# Designing a minibinder for a bacterial DUF1653 domain-containing protein

The target is a bacterial DUF1653 domain-containing protein.

Target sequence: MREVKPNTTWRHFKGATAHVITVAKHSETGEELVIYECTNSENTNHKNGIYARPLDMFLSEVDHDKYPDVKQKYRFELQEIKSVVKK

Starting binder sequence: MNYNALRVSSGDRSVEVRLGRSAAIPARSPESGEELTFYVRLDANETLVFIVDDDGQQVEISEVREDGDRVRVLAETADGTYEVDLEPVSQ

The two are predicted to dock like this:
Amino acid sequence: MREVKPNTTWRHFKGATAHVITVAKHSETGEELVIYECTNSENTNHKNGIYARPLDMFLSEVDHDKYPDVKQKYRFELQEIKSVVKK
Amino acid sequence: MNYNALRVSSGDRSVEVRLGRSAAIPARSPESGEELTFYVRLDANETLVFIVDDDGQQVEISEVREDGDRVRVLAETADGTYEVDLEPVSQ
């Protein structure tokens, strides 16, 4: 099972980026929620902002019957992002 | 150099990335005619990049060239060269 760590960058298969802030627990149900920020709304129809998504939904696979041309296995994939300018 | 935005360009395409934001731009190889998508994030202390192909698979950065405040990021693959230019937006 993939871990979702704070301060990581994930790509949604439709091109949105998710910058994970933390994984929180729903105080009433105990359900784990990935708290992430989307910052690239100009490239997608997904508005910038902070979102909560159930952990199992965040880690779920793409429905390839619905999206047969998508090669990405998981709805969100962790990206190894590289610093190209550092101060 | 203190700047709040970068201009990211490849060929005739460009996008502005503001501080705390990210954007994606397709870069086309003149050799193959194929595209890779460069994702660029501008943070206070660094500029961060990752690259994916049209299958969503990550492609490794081959080279980063710096010329003053301008930066070129390259991916060199078996089928060609892909690149974007990063340029500070003047205040």

Every structure and effect described here is a prediction from a structural model, plausible but untested by experiment.

1. What does M1Q do to the binder's first residue, a loop methionine that grazes target Lys87? Predicted binding is reduced, so the starting design stays as the parent, the sequence on which the next round builds. The variant cannot be placed reliably on the target, which so faint an original contact does not explain.

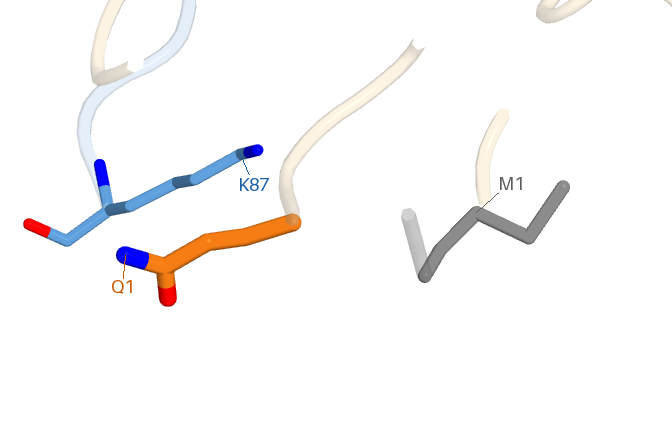
M1Q near target Lys87, overlaid on the parent's pose, with the old side chain gray, the new one orange and the target blue. Only one of the repeated predictions is pictured each time, with dashes for its possible hydrogen bonds; the text follows the consensus of the predictions, so the two can differ.

2. What follows from G20Q/N45G, where binder Gly20 brushes target Thr39 and binder Asn45 shares a backbone hydrogen bond with target Lys87? Predicted binding is essentially unchanged, and the parent is kept. In a shifted pose, Gln20 only grazes target Glu37 and Gly45 loses the backbone bond. New contacts from binder Arg21 and Ser22 to target Glu37 may offset those lost.

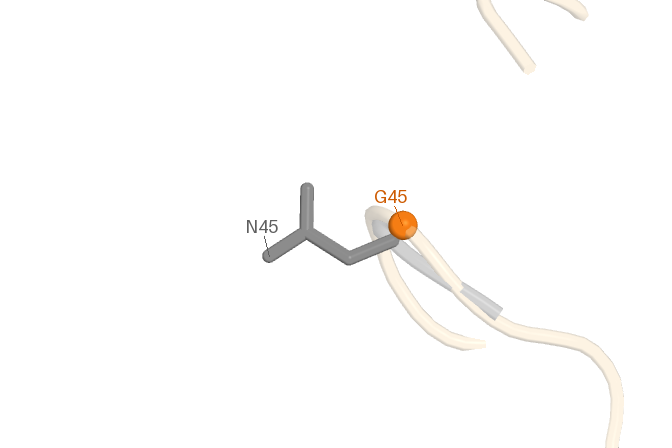
N45G, with the parent overlaid on the new pose and no target residue near enough to draw.

3. Binder Asn2 has no steady contact, Glu46 hydrogen-bonds to target Ser83 and rests against target Lys86, and Val64 meets target Val84. How does N2E/E46K/V64D fare? It brings a large predicted loss and is dropped. No reliable pose emerges, but plausible causes are a positive charge beside target Lys86 and a carboxylate against the nonpolar target Val84.

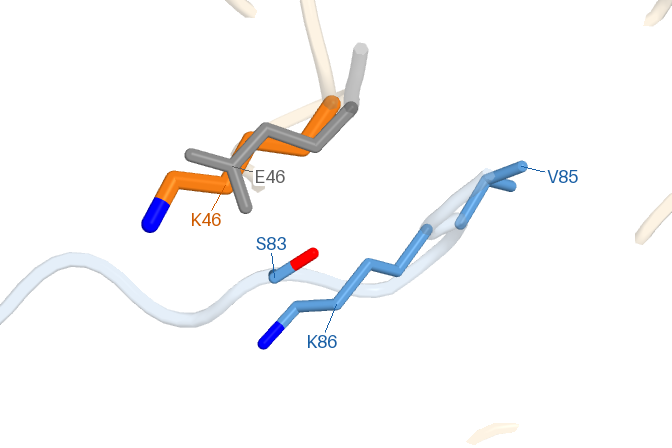
E46K on the parent's pose, beside target Ser83, Val85 and Lys86.

4. What happens with A23I/T47I/D54P? Binder Ala23 grazes target Asn40, Thr47 lies against target Val84 and Val85 and pairs with their backbone, and Asp54 has no lasting contact. Predicted affinity is higher, and this becomes the parent. Ile23 reaches target Asn43, Ile47 keeps the threonine's contacts, and Pro54 stays off the interface. Isoleucine probably suits the valines better than polar threonine does, though no single mutation can be credited.

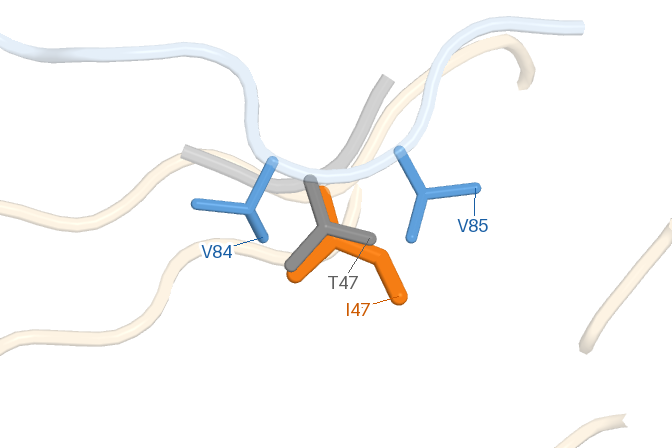
T47I alongside target Val84 and Val85.

5. Binder Tyr39 hydrogen-bonds to target Arg11 and the backbone of target Gly15, Glu46 engages target Ser83 and Lys86, and Val73 touches target Val84. What comes of Y39F/E46Q/V73L? Predicted binding is sharply reduced, and the parent stands. The variant has no dependable pose. These conservative swaps remove a hydroxyl, remove a charge and add bulk, any of which could be responsible.

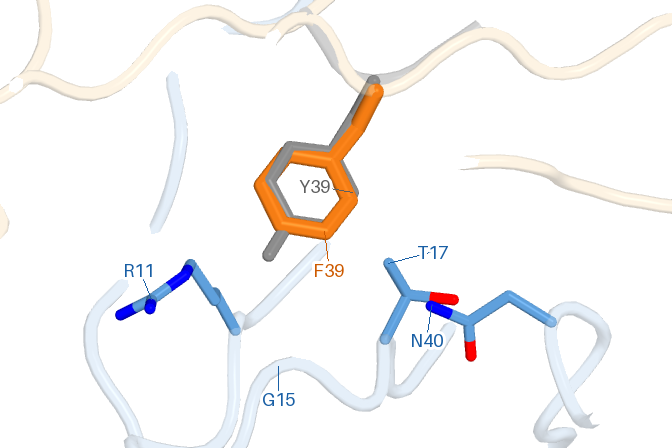
Y39F on the parent's pose, among target Arg11, Gly15, Thr17 and Asn40.

6. What does A24V do where the backbone of binder Ala24 hydrogen-bonds to target Asn43? The result is a predicted loss, so alanine stays. Val24 rests on target Ser41, while binder Ser22 loses its hydrogen bonds to target Thr39 and binder Ile23 leaves target Asn43. The branched side chain seems to disturb its strand without adding enough packing in return.

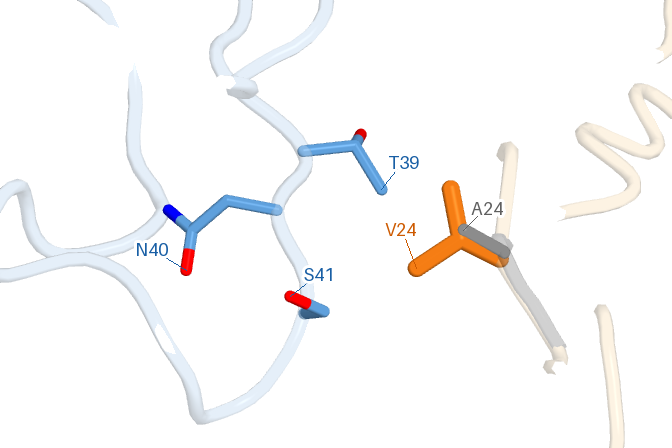
A24V near target Thr39, Asn40 and Ser41, with the parent overlaid on the new pose.

7. How does the binder respond to Y39R/G56D/L86M? Its Tyr39 lies against target Arg11 and Thr17, its Gly56 skims target Arg11 and Gln72, and its Leu86 just reaches target Val84. Predicted affinity is far lower, and the mutations are discarded. With no trustworthy pose the cause is uncertain, although an arginine facing target Arg11 could bring charge repulsion.

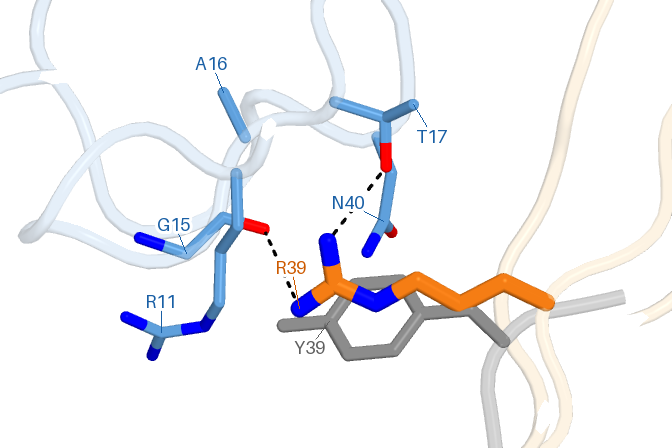
Y39R with target Arg11, Gly15, Ala16, Thr17 and Asn40.

8. Binder Met1 now leans on target Lys87, Ala24 bonds to target Asn43, and Val71 touches target Val85. What is the effect of M1V/A24L/V71L? Predicted binding is about the same, and the parent remains. The pose shifts, Val1 meets target Val85, and Leu71 makes only light contact. Leu24 spreads over target Thr39, Asn40 and Ser41, which may make up for lost neighboring contacts better than valine did, though the other mutations could contribute.

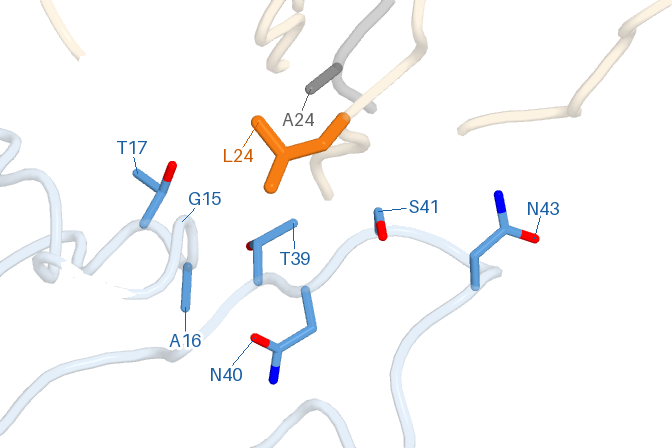
A24L with nearby target residues, including Thr39, Asn40, Ser41 and Asn43.

9. What about E46K/L48V, on the binder strand that pairs with the target? Glu46 contacts target Ser83 and Lys86, and Leu48 sits against target Ile81 and Ser83. Predicted binding is reduced, and neither mutation is kept. The pose moves, leaving both new side chains only loosely in touch with the target. Charge reversal near target Lys86 and a shorter reach toward target Ile81 are both plausible causes.

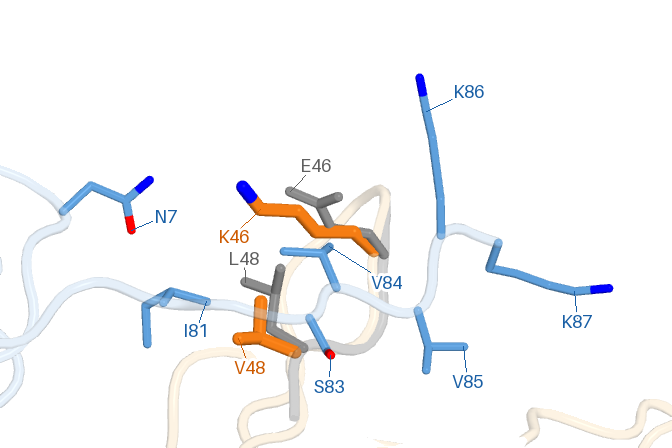
E46K/L48V near target Ile81, Ser83 and Lys86, with the parent overlaid on the new pose.

10. Binder Ala44 has no steady partner, Ile47 pairs with target Val84 and Val85, and Glu66 brushes target Val84. Where does A44G/I47F/E66K lead? It gives a predicted loss, leaving the parent in place. Gly44 and Lys66 contact little, while Phe47 gives up the backbone bond to target Val85 and the packing against target Val84. The ring may be too bulky for close strand pairing.

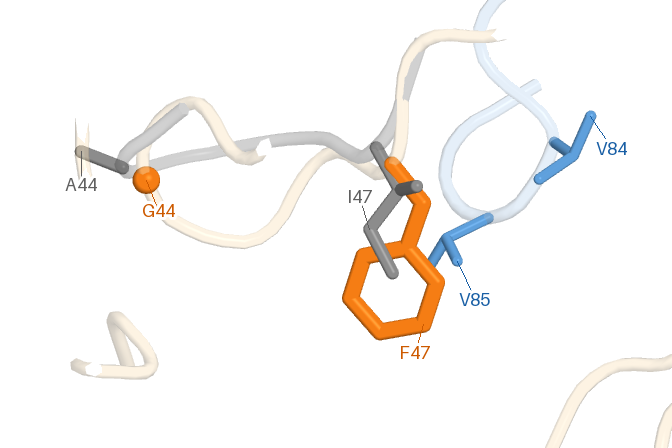
I47F and A44G with target Val84 and Val85.

11. What does A24N do in place of binder Ala24, with its backbone bond to target Asn43? Predicted affinity is much lower, and alanine is retained. Asn24 hydrogen-bonds to the backbone of target Asn40, but binder Ser22 and Ile23 lose contacts with target Thr39 and Asn43. Those contacts also go in the leucine variant, so the difference may be that polar asparagine offers no compensating packing.

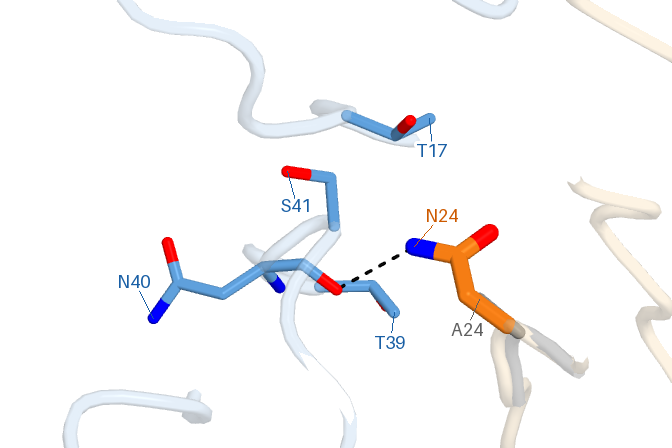
A24N near target Thr17, Thr39, Asn40 and Ser41, with the parent overlaid on the new pose.

12. Binder Phe50 lies against target Arg11, Thr17, Gln79 and Ile81. What does F50M change? Predicted binding is improved, making this the new parent. Met50 keeps target Gln79 and Ile81 and adds target Thr9. The pose shifts: binder Ser22 loses its bonds to target Thr39, binder Arg21 forms a salt bridge with target Glu37, and binder Tyr39 settles on target Thr39 and Ile81. A flexible side chain may accommodate this arrangement better than a rigid ring.

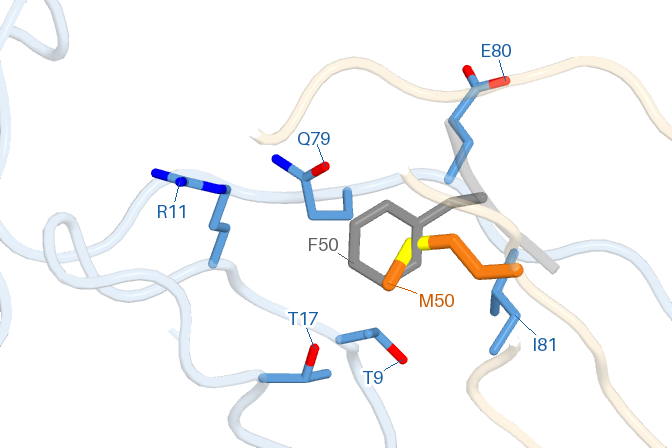
F50M among target Thr9, Arg11, Thr17, Gln79, Glu80 and Ile81.

13. How does L48I/L86M compare, given that binder Leu48 rests on target Ile81 and Ser83 and binder Leu86 grazes target Val84? Predicted affinity is lower, so both leucines stay. Ile48 holds only target Ile81, Met86 has no steady contact, and binder Tyr39 comes off target Ile81. As with valine, branching next to the backbone may fit position 48 poorly, though neither swap is tested alone.

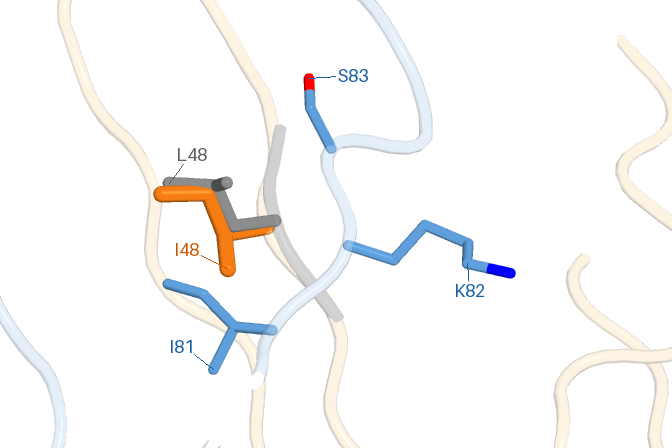
L48I beside target Ile81, Lys82 and Ser83.

14. Binder Arg21 makes a salt bridge to target Glu37, Ser22 skims target Glu37 and Thr39, and Glu46 meets target Ser83 and Lys86. What results from R21H/S22K/E46H? A large predicted loss rules it out. His46 preserves the glutamate's contacts, but His21 loses touch with the target, and Lys22 takes over the salt bridge while leaning on target His19. That bridge may be a poor substitute, especially as binder Arg41 loses its hydrogen bond to the same histidine.

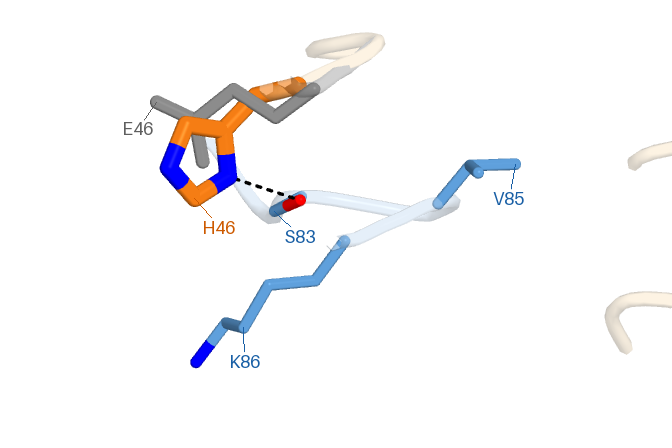
E46H by target Ser83, Val85 and Lys86, with the parent overlaid on the new pose.

15. What does A5L/I23A do, when binder Ala5 has no lasting target contact and binder Ile23 now only brushes target Thr39? It yields a predicted gain and becomes the parent. Leu5 stays off the interface, the restored Ala23 still brushes the threonine, and binder Leu48 picks up target Lys82. The contacts at the mutated positions do not explain the result.

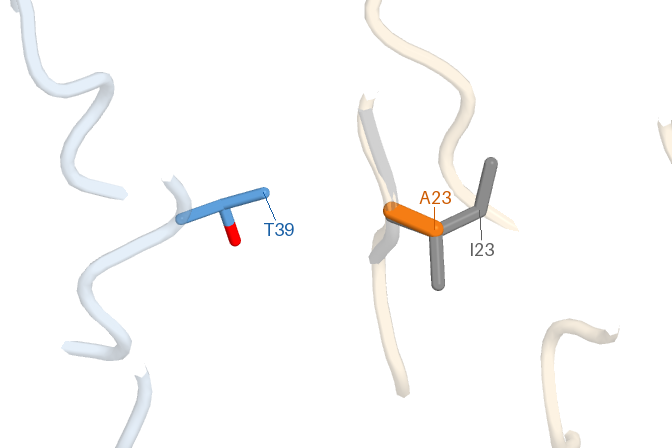
I23A next to target Thr39.

16. Binder Met1 grazes target Val85 and Lys87, the Ser22 backbone bonds to target Glu37, and Pro26 rests on target Glu42. How does M1Q/S22T/P26K turn out? Predicted binding is reduced, and the parent carries on. Gln1 has no steady contact, Thr22 keeps the bond and adds target Thr39, and Lys26 forms a salt bridge with target Glu42. These additions may be outweighed by packing lost between binder Tyr39 and target Ile81, and between binder Glu46 and target Ser83 and Lys86.

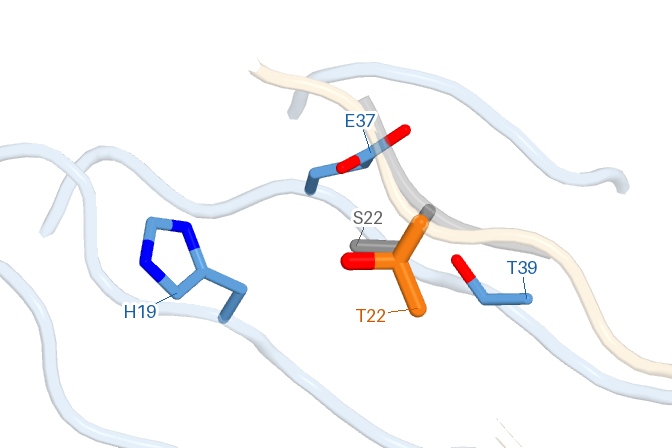
S22T with target His19, Glu37 and Thr39.

17. What happens with Y39H/R41M/V64R? Binder Tyr39 covers target Thr17, Thr39 and Ile81, Arg41 bonds to target His19 and Glu37, and Val64 touches target Val84. Predicted affinity is far lower, and the variant is set aside. His39 hydrogen-bonds to both threonines but misses target Ile81, Met41 lies against target Asn7 and His19 without arginine's polar bonds, and Arg64 brings a charge to target Val84. Each could plausibly cost something.

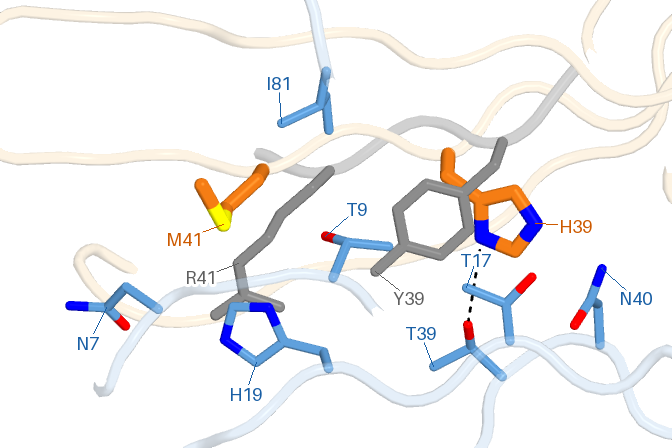
Y39H and R41M among target residues including Asn7, Thr17, His19, Thr39 and Ile81.

18. What does Y39V do alone, replacing the binder ring that spans target Thr17, Thr39 and Ile81? There is a predicted loss, so tyrosine stays. Val39 only just reaches target Thr17 and Ile81, and a new contact between binder Ala24 and target Asn40 does not make up the difference. Valine is probably too short to cover this surface.

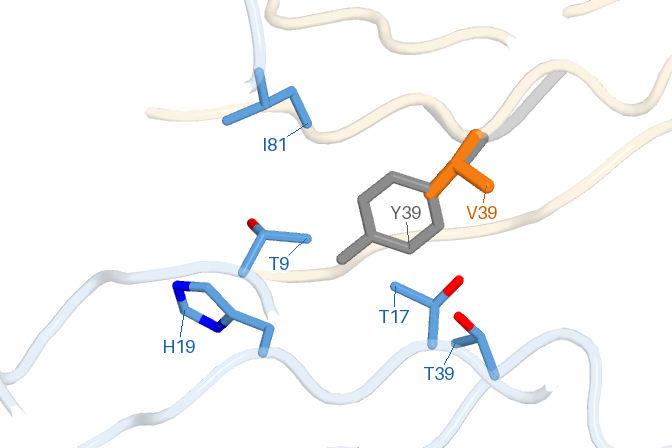
Y39V facing target Thr9, Thr17, His19, Thr39 and Ile81.

19. Binder Ser22 and Asn45 make backbone hydrogen bonds to target Glu37 and Lys87 respectively, and Tyr39 covers target Thr17, Thr39 and Ile81. What does S22N/Y39M/N45E bring? Predicted binding is greatly reduced, and the parent is kept. Glu45 retains its backbone bond, and Met39 rests on target Thr17 and Asn40. Asn22 touches target His19 and bonds to target Glu37, whose salt bridge with binder Arg41 disappears. Competition for that glutamate and removal of the ring may both matter.

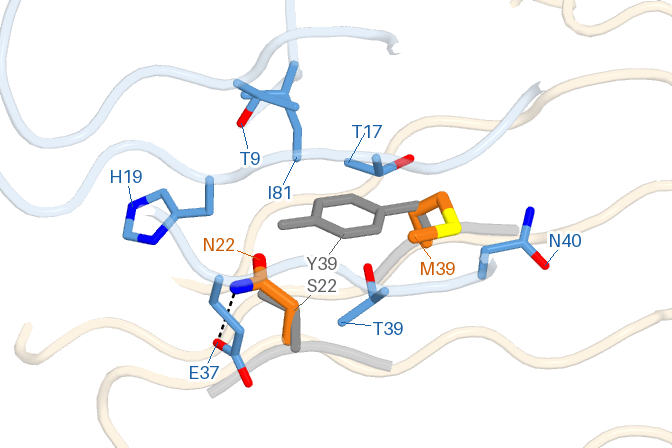
Y39M and S22N among target residues including Thr17, His19, Glu37, Thr39 and Asn40.

The best design is the parent from round 15. It differs from the start by A5L/T47I/F50M/D54P, and its predicted binding is greatly improved, with a confidently modelled interface.

Final binder sequence: MNYNLLRVSSGDRSVEVRLGRSAAIPARSPESGEELTFYVRLDANEILVMIVDPDGQQVEISEVREDGDRVRVLAETADGTYEVDLEPVSQ

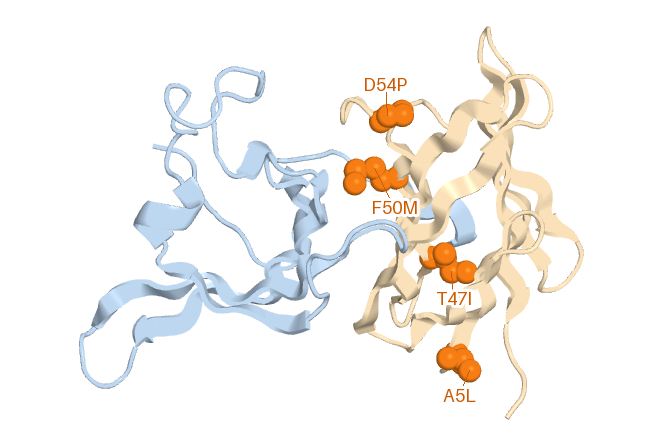
The whole final complex, with the target pale blue, the binder pale orange and the side chains that differ from the start as orange spheres.

The predictions favor a binder that pairs its backbone with the target's C-terminal strand, here through binder Asn45, Ile47 and Val49 opposite target Lys82 to Lys87. Medium-sized nonpolar side chains at binder positions 47, 49, 64, 71 and 73 surround target Val84 and Val85. Along the paired strand, the favored choices are glutamate at 46 for target Ser83 and Lys86, leucine at 48 for target Ile81 to Ser83, and methionine at 50 for target Thr9, Gln79 and Ile81. F50M is the only predicted gain traced to a single mutation.

On the neighboring surface, the predictions favor tyrosine at binder position 39, broad enough to cover target Thr17, Thr39 and Ile81. They also favor binder Arg21 and Arg41 as partners for target Glu37, with a small serine at 22.

The changes to avoid on direct evidence are valine at binder position 39, valine or asparagine at 24, and glutamine at 1, each of which gives a predicted loss alone. A charge at 64, lysine at 46, phenylalanine at 47, and valine or isoleucine at 48 also look unfavorable, though they appear only alongside other mutations. A new hydrogen bond or salt bridge is no guarantee of higher predicted affinity when existing contacts are lost to make room for it.